Mutating a nanobody against the flavin prenyltransferase UbiX

The target is UbiX from Pseudomonadota: MLRRLRVIVGISGASGAIYGMRLLMSLRKYNIESHLIISRTASVTIKQELGMNKSLLYEQADVIYATQDIGAAIASGSYSNMGMLIAPCSIRTMSEINTGVTSSLMSRVADVTLKERRKLVLMIRETPLHLGHLRTMVKLAEIGAIIMPPVPAFYIHPRSIDDIVNYTVDRALNIFGIATEKPFTWSGVTQNYSAHIKK

The starting binder is a 116-residue nanobody: QVQLVESGGGLVQPGGRLRLSCAASGFTFDLAIFQWYRQSPGTERELVAAIARKGRHTDYGDSVKGRFTISRDNAKTTVYLEMNSLKPEDTATYYCSALSVRPQYWGRGTQVTVSS

Modelled complex:
Amino acid sequence: MLRRLRVIVGISGASGAIYGMRLLMSLRKYNIESHLIISRTASVTIKQELGMNKSLLYEQADVIYATQDIGAAIASGSYSNMGMLIAPCSIRTMSEINTGVTSSLMSRVADVTLKERRKLVLMIRETPLHLGHLRTMVKLAEIGAIIMPPVPAFYIHPRSIDDIVNYTVDRALNIFGIATEKPFTWSGVTQNYSAHIKK
Amino acid sequence: QVQLVESGGGLVQPGGRLRLSCAASGFTFDLAIFQWYRQSPGTERELVAAIARKGRHTDYGDSVKGRFTISRDNAKTTVYLEMNSLKPEDTATYYCSALSVRPQYWGRGTQVTVSS
């Protein structure tokens, strides 16, 4: 596999730290080089939701960056990668990206990802949403970000929370063109209905 | 089939030592984060120790820090908990757990009893 296949992973301080953990594990499984940024507030959600210190996630990634590492290779438009996935993405993080505030490495790399026309996937987690949140999402979509809230997909007939999480992670990876082992493919209601009746 | 099998528990005097093993099979061992939990009757399950996939990062519950050491041998697909300076408060069933790409897996547990 070519070494230039890289994905930048951001974990921010919204609920859903499991999405970041499973994303890192999946990227390693598929031999995709992962470059990890964990926001300051994500340290809290990782501890609260997963019962672990963020350092346990470091070894899931290939390269780890401090939140204020302005000299990081991934902050340069010349550093080749497939794009960036922020899972979960907090309201604060999406707002910084929308307004062009690049005070942290995460928001700087997201901004670089957009200007280089690379894929920026935002697993925004906030509910309920107010109008300001929605308008920010519209603006981000207009400049090329992919808005992907981690909404459960019950049509996959999940048997556990892990089934829901893994499907969401697989969908995010599929956006980057990374094929997963057991993708769910919707075959249409009419096709399934006709098969049952003919029996 | 995923299996986590704990062994090495037993009865030990205060101040003693034990080494627990967790043999893992049926999943990709070197992708997983491993944890040890313990539970006494009438209490909630408590995180004891955790180890990252390569074994370079570890974490410990406050009550066992400095006395317990978690380690892993990826070639043998086994996780260890070295328990030193054991106290009666360490009496519990100890469970091995794996966090991987698929669901979290649990072993059946091994009993550790620390008494005079």

The site is mostly helical. On the target, Met21, Met25, Met52 and Leu56 offer greasy surface, Arg22, Arg28 and Lys29 bring positive charge, and Glu59, Gln60, Asp162, Asn166 and Asp170 supply acids and amides. All structures and binding outcomes here come from computer prediction, with nothing measured at the bench.

Numbering runs sequentially along each chain, with no antibody scheme. Mutations are always in the binder, and each candidate is compared with the parent, meaning the best design so far.

Checked in silico, Ala52 to Val, Arg53 to Tyr and Arg102 to Tyr together look like a big downgrade. In the parent, binder Ala52 sits against target Leu56 and Glu59, and binder Arg53 lies along target Arg28, Glu59 and Gln60. The candidate cannot be placed reliably on the target, so there are no new contacts to read and no single mutation to blame.

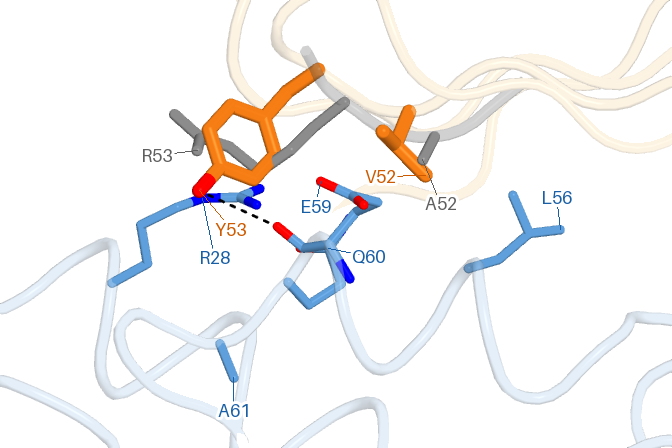
Arg53 to Tyr and Ala52 to Val near target Arg28, Leu56, Glu59 and Gln60, with old side chains gray, new ones orange and target residues blue. Throughout, dashed lines are the polar contacts of just the one model drawn; the text counts only contacts that most of the models share.

Once Leu31 to Gly, Leu99 to Gln and Arg102 to Ile are in the sequence, predicted affinity is about unchanged. Gly31 gives up contact with target Arg28 and Lys29 but keeps the backbone hydrogen bond to Gln60. Position 99 stays marginal. Ile102 loses a backbone bond to target Arg22, but also removes a positive charge beside Lys29, so these effects may cancel. The parent stays.

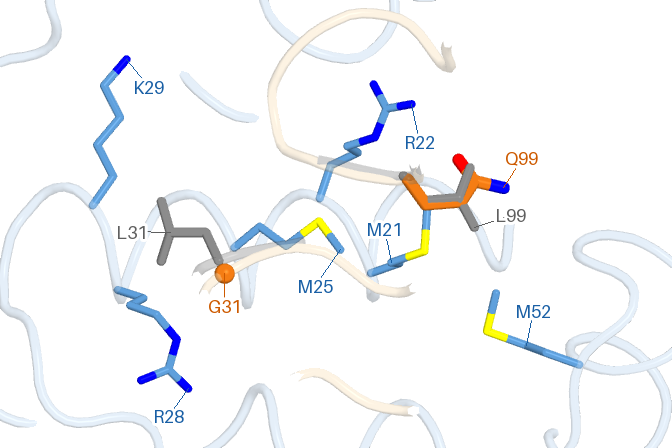
Leu31 to Gly and Leu99 to Gln, with target Met21, Met25, Arg28, Lys29 and Met52.

Given Leu31 to Tyr, Arg53 to Tyr and Val101 to Phe, the binder is expected to bind much worse. Tyr53 hydrogen-bonds to target Arg28, while Phe101 leaves target Met25 and Asn166 for Ser26, Lys29 and Tyr30. Binder Ile33 also loses target Met52, and binder His57 loses Tyr58. The rings may be shifting the whole binder, though their effects cannot be separated.

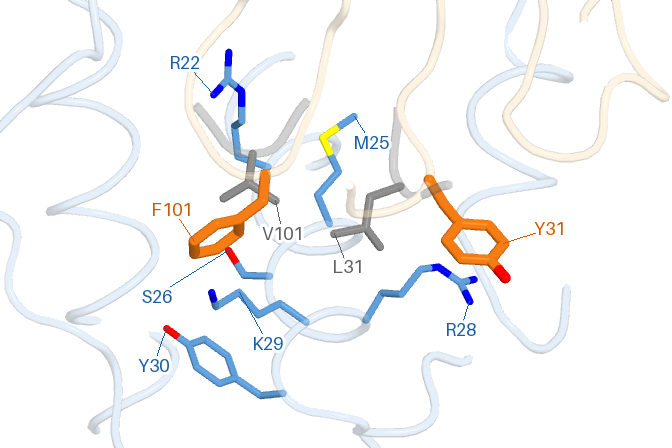
Val101 to Phe and Leu31 to Tyr, with target Met25, Ser26, Arg28, Lys29 and Tyr30.

Ser100 to Ala looks like a wash in silico. This CDR3 residue bonds to target Arg22 through its backbone, which alanine does equally well, so the hydroxyl appears dispensable. The mutation is not kept.

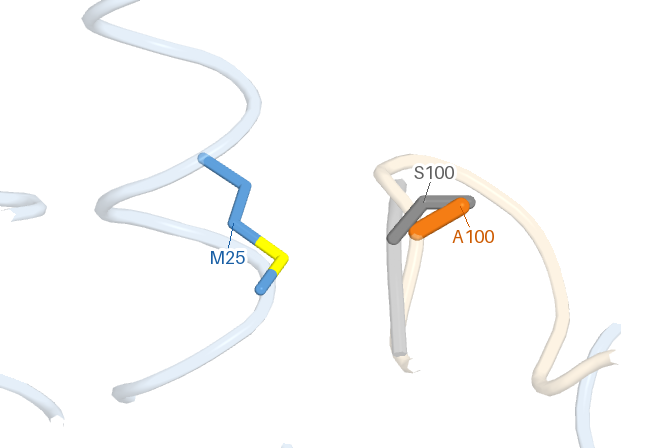
Ser100 to Ala beside target Met25.

With Gln35 to Trp, Ala52 to Arg and Gly55 to Asn in place, predicted affinity is far lower, and no dependable complex emerges. In the parent, binder Ala52 and the backbone of Gly55 both meet target Glu59. Arginine might seem a natural partner for that acid, but all three mutations add bulk, and crowding is a plausible explanation.

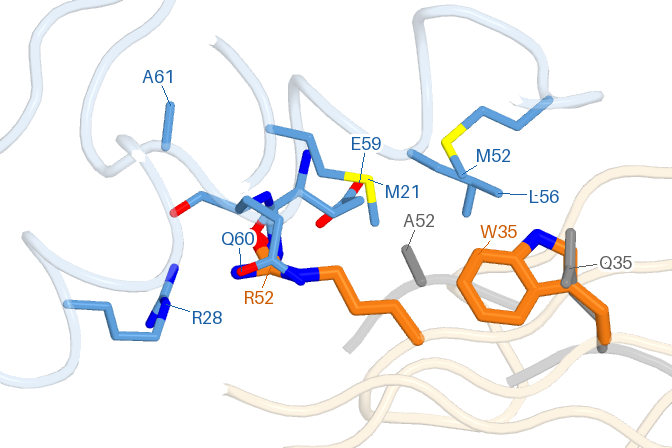
Ala52 to Arg and Gln35 to Trp, with target Met52, Leu56, Glu59 and Gln60.

If the binder gets Gln35 to Tyr alone, it is predicted to bind no differently. The CDR1 glutamine only grazes target Leu50, Gly51 and Met52, and tyrosine just brushes Met52. A ring apparently fits here but finds little to do, and the parent stands.

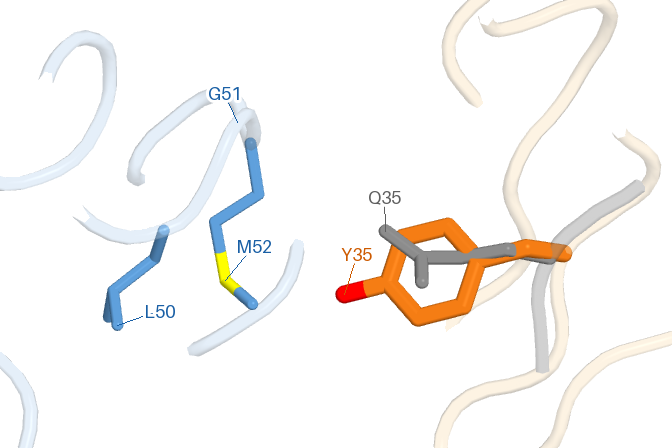
Gln35 to Tyr near target Leu50, Gly51 and Met52.

Modelled on its own, Arg53 to Trp looks like a major downgrade. Removing a positive charge next to target Arg28 sounds helpful, and tryptophan still reaches Arg28, Glu59 and Gln60. However, binder Leu31 loses its backbone bond to target Gln60, and binder His57 loses Tyr58, although other contacts form. A flexible arginine probably fits this CDR2 spot in a way a rigid ring cannot, which would also agree with both Tyr53 candidates.

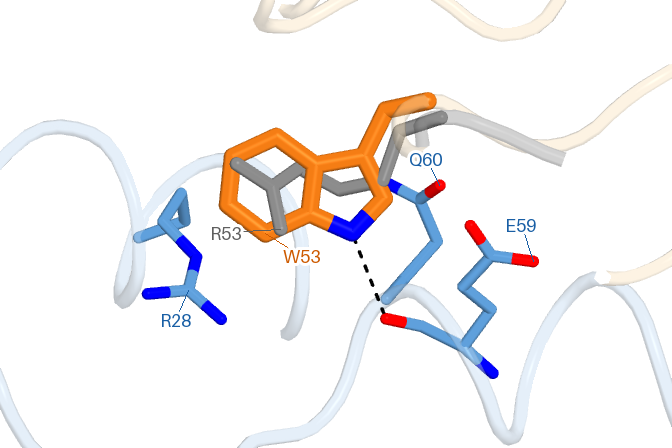
Arg53 to Trp against target Arg28, Glu59 and Gln60.

Once Ile33 to Leu is made, computed affinity is lower. The CDR1 isoleucine touches both target Met25 and Met52, whereas leucine keeps only Met52. Binder Ser100 also loses its backbone bond to target Arg22, and new contacts elsewhere do not compensate. The two side chains are equal in size, so the branching pattern seems to matter.

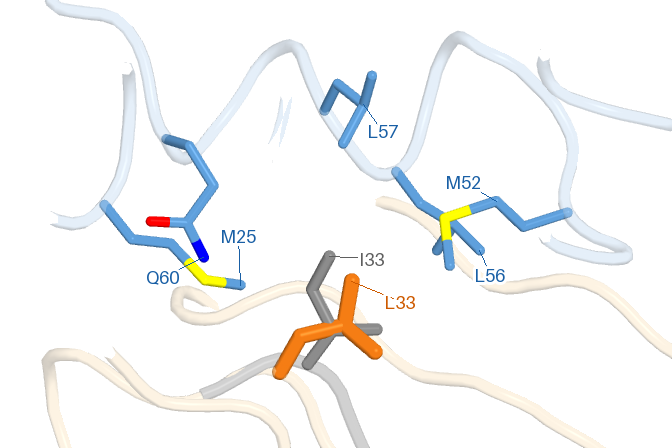
Ile33 to Leu among target Met25, Met52, Leu56, Leu57 and Gln60.

Give the binder Leu31 to Gly, Ala50 to Gly and Ser100 to Ala, and it is expected to bind better. Gly31 and Ala100 keep their backbone bonds to target Gln60 and Arg22. Gly50 largely lets go of target Leu56, while binder Ile33 and Asp59 move onto it, and Asp59 also bonds to the backbone of target Asn53. Removing the methyl at 50 may let the surfaces settle closer, but that mutation is never tested alone. All three carry forward in the new parent.

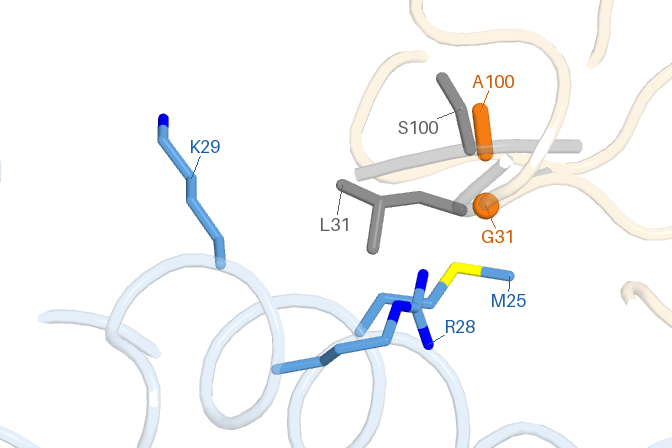
Leu31 to Gly and Ser100 to Ala, with target Met25, Arg28 and Lys29.

Checked against this parent in silico, Ile33 to Phe looks like a severe downgrade. The ring reaches target Met21 and Leu57 and keeps Met25, Met52 and Gln60, but loses Leu56. Even a new salt bridge from binder Asp59 to target Lys47 does not rescue it. As with leucine, the likely lesson is that this patch needs the right shape as well as hydrophobicity.

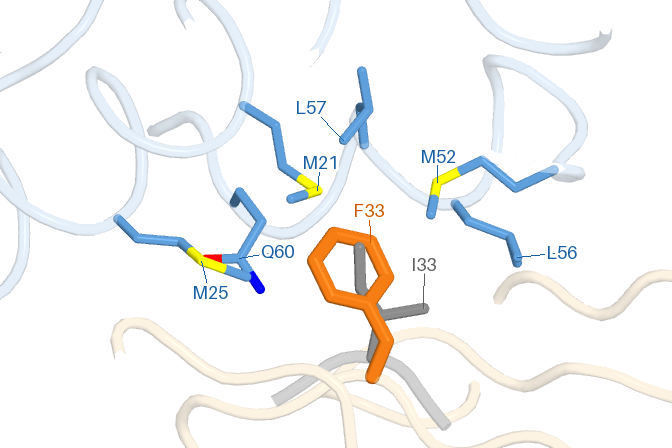
Ile33 to Phe among target Met21, Met25, Met52, Leu56 and Leu57.

After Gln35 to Val, Ile51 to Val and Val101 to Leu, predicted affinity is essentially the same. In this parent Gln35 hydrogen-bonds to the backbone of target Leu50 and Gly51, which a valine side chain cannot do. Leu101 loses a backbone bond to target Arg22 but extends from Met25 to Ser26 and Lys29, perhaps offsetting the losses. Position 51 remains peripheral, and nothing is kept.

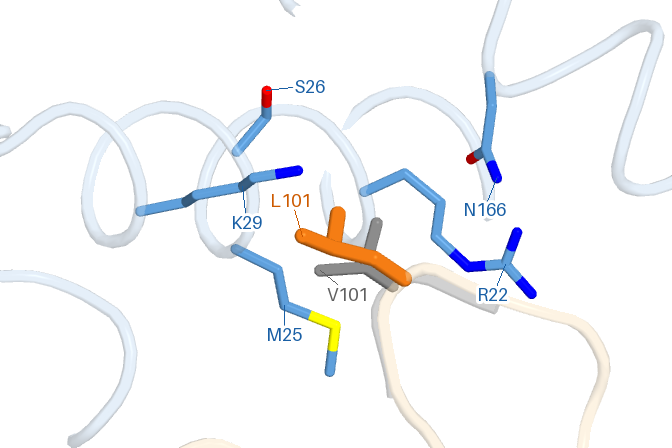
Val101 to Leu, with target Arg22, Met25, Ser26, Lys29 and Asn166.

If the binder is given Pro103 to Ala, it is predicted to bind far better. Both residues rest against target Asp162, so the visible change is next door in CDR3. Binder Val101 gives up its backbone bonds to target Arg22 and Asn166, while binder Arg102 settles against Asn166, bonds to it through the backbone and forms a salt bridge with target Asp170. Proline restricts the backbone and has no amide hydrogen, so removing it probably frees the loop to fit better. This becomes the parent.

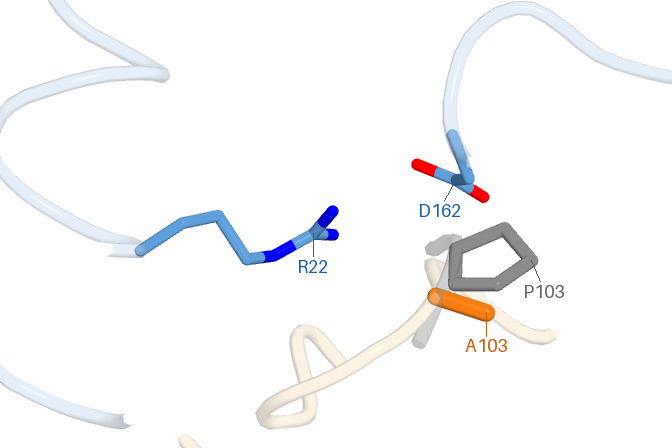
Pro103 to Ala near target Arg22 and Asp162.

Ala52 to Leu, Val101 to Tyr and Arg102 to Val together look like a steep downgrade in silico. The model finds no convincing binding arrangement. Valine cannot make the parent's salt bridge to target Asp170, and the other mutations add bulk beside target Leu56 and Met25, but any of them could be responsible.

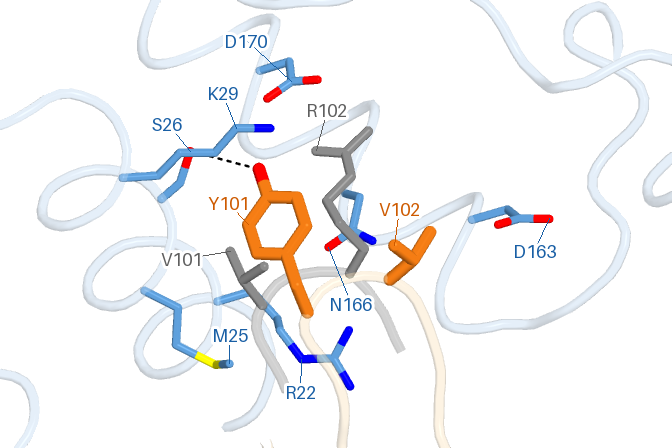
Val101 to Tyr and Arg102 to Val, with target Met25, Lys29, Asn166 and Asp170.

Once Ala52 to Thr, Val101 to Ile and Ala103 to Pro go in, expected affinity is much lower, again without a trustworthy complex. Restoring proline presumably undoes the CDR3 gain, yet earlier parents docked with it. Suspicion falls on binder position 52, because every candidate that enlarges it fails to dock reliably, though always alongside other mutations.

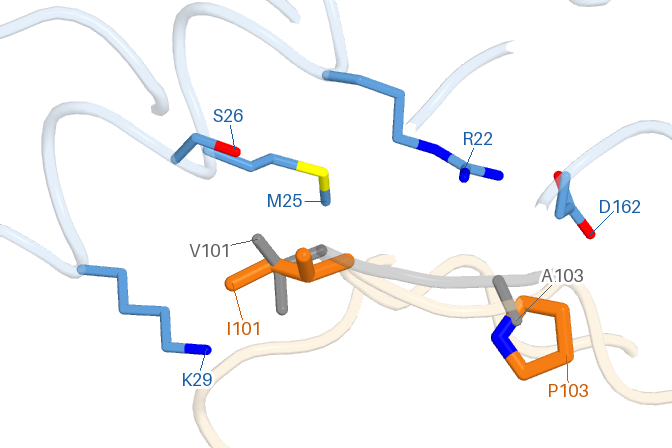
Val101 to Ile and Ala103 to Pro, with target Arg22, Met25, Ser26 and Asp162.

With Gly50 to Lys, Gly55 to Asn and Val101 to Leu, the binder is modelled to bind far worse. Lys50 reaches target Leu50, Gly51, Met52 and Leu56, while binder Ile33 loses Leu56 and binder Gln35 loses its bonds to the target backbone. Asn55 drops the bond that glycine made to target Glu59. Leu101 adds target Lys29 and was tolerated in an earlier combination, so the CDR2 mutations are the likelier cause.

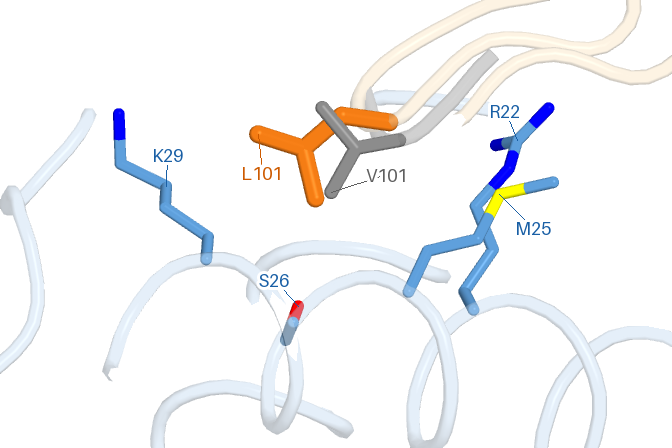
Val101 to Leu beside target Arg22, Met25, Ser26 and Lys29.

Checked in silico, Arg102 to Leu looks neutral and is not kept. Leucine retains the backbone bond to target Asn166, losing both the salt bridge to Asp170 and the repulsion from Lys29. Those may balance out. It also suggests that the salt bridge alone does not explain the gain from Ala103.

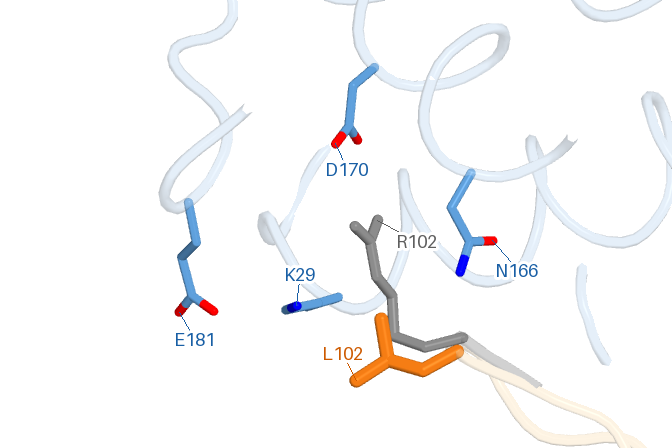
Arg102 to Leu, with target Lys29, Asn166, Asp170 and Glu181.

Once His57 to Tyr, Ala103 to Tyr and Gln104 to Glu are in, predicted affinity hardly moves. Tyr57 still lies against target Ser55, Tyr58 and Glu59 but loses the histidine's hydrogen bonds to Glu59. Tyr103 adds a bond to target Asp163, and Glu104 keeps the backbone bond to Asp162. Gains and losses may be trading off, and the parent stays.

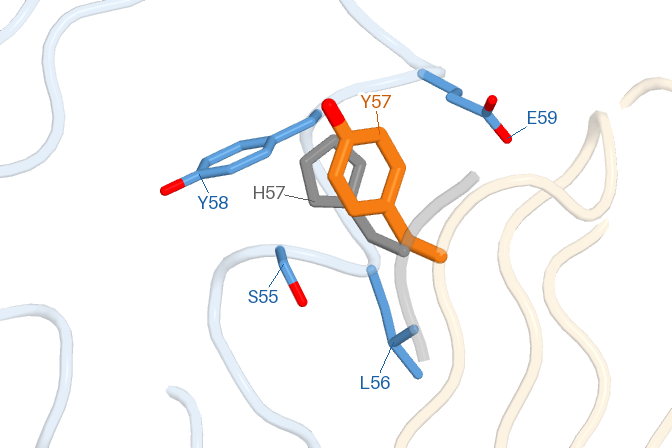
His57 to Tyr against target Ser55, Leu56, Tyr58 and Glu59.

If the binder is given Ile51 to Thr, it is expected to bind about the same. Either residue only skims target Leu56, so a smaller, more polar side chain changes little at the interface. It is not adopted.

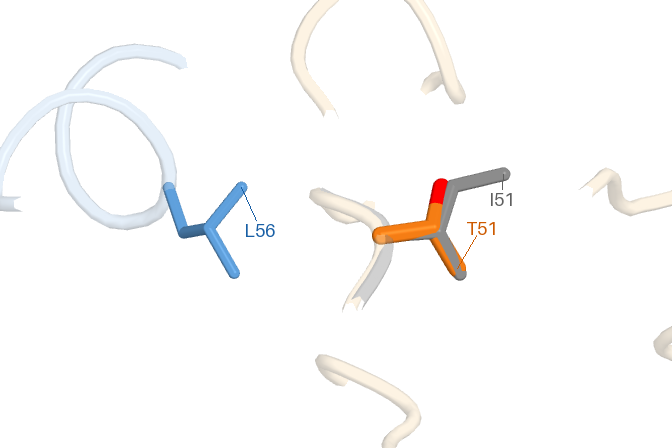
Ile51 to Thr near target Leu56.

The best design overall carries Leu31 to Gly, Ala50 to Gly, Ser100 to Ala and Pro103 to Ala. It has a confidently modelled interface and is predicted to bind far better than the start: QVQLVESGGGLVQPGGRLRLSCAASGFTFDGAIFQWYRQSPGTERELVAGIARKGRHTDYGDSVKGRFTISRDNAKTTVYLEMNSLKPEDTATYYCSALAVRAQYWGRGTQVTVSS

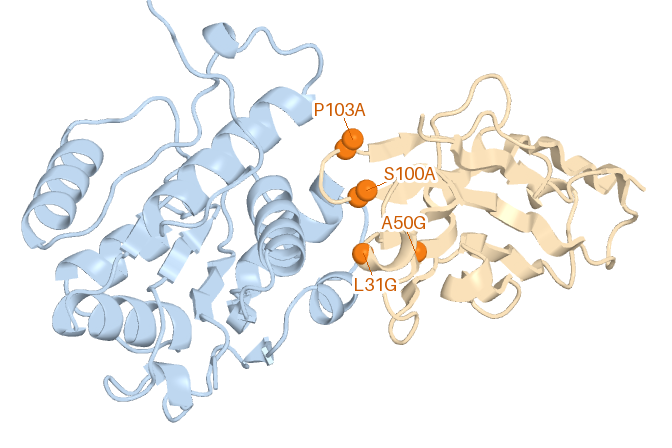
The final complex, with the target pale blue, the binder pale orange and the side chains that differ from the start as orange spheres.

For this target, the predictions favor a close fit with small side chains and well-placed backbone. Binder Ile33 is preferred over leucine or phenylalanine on the greasy patch of target Met25, Met52 and Leu56. Keep binder positions 50 and 52 small beside Leu56, and retain the CDR2 stretch from Lys54 to His57, including Gly55, whose backbone holds target Glu59. Binder Arg53 is favored over an aromatic ring despite sitting near target Arg28.

In CDR3, the predictions favor alanine over proline at 103, with the loop's backbone meeting target Arg22, Asn166 and Asp162. Binder position 101 seems to suit valine or leucine against target Met25, and 102 takes arginine or leucine. Positions 31 and 100 contribute through their backbones and can be small, while 35 and 51 look forgiving. The main thing to avoid is bulk at binder positions 33, 53 and probably 50 and 52, where even a side chain that reaches new target residues can come with weaker predicted binding.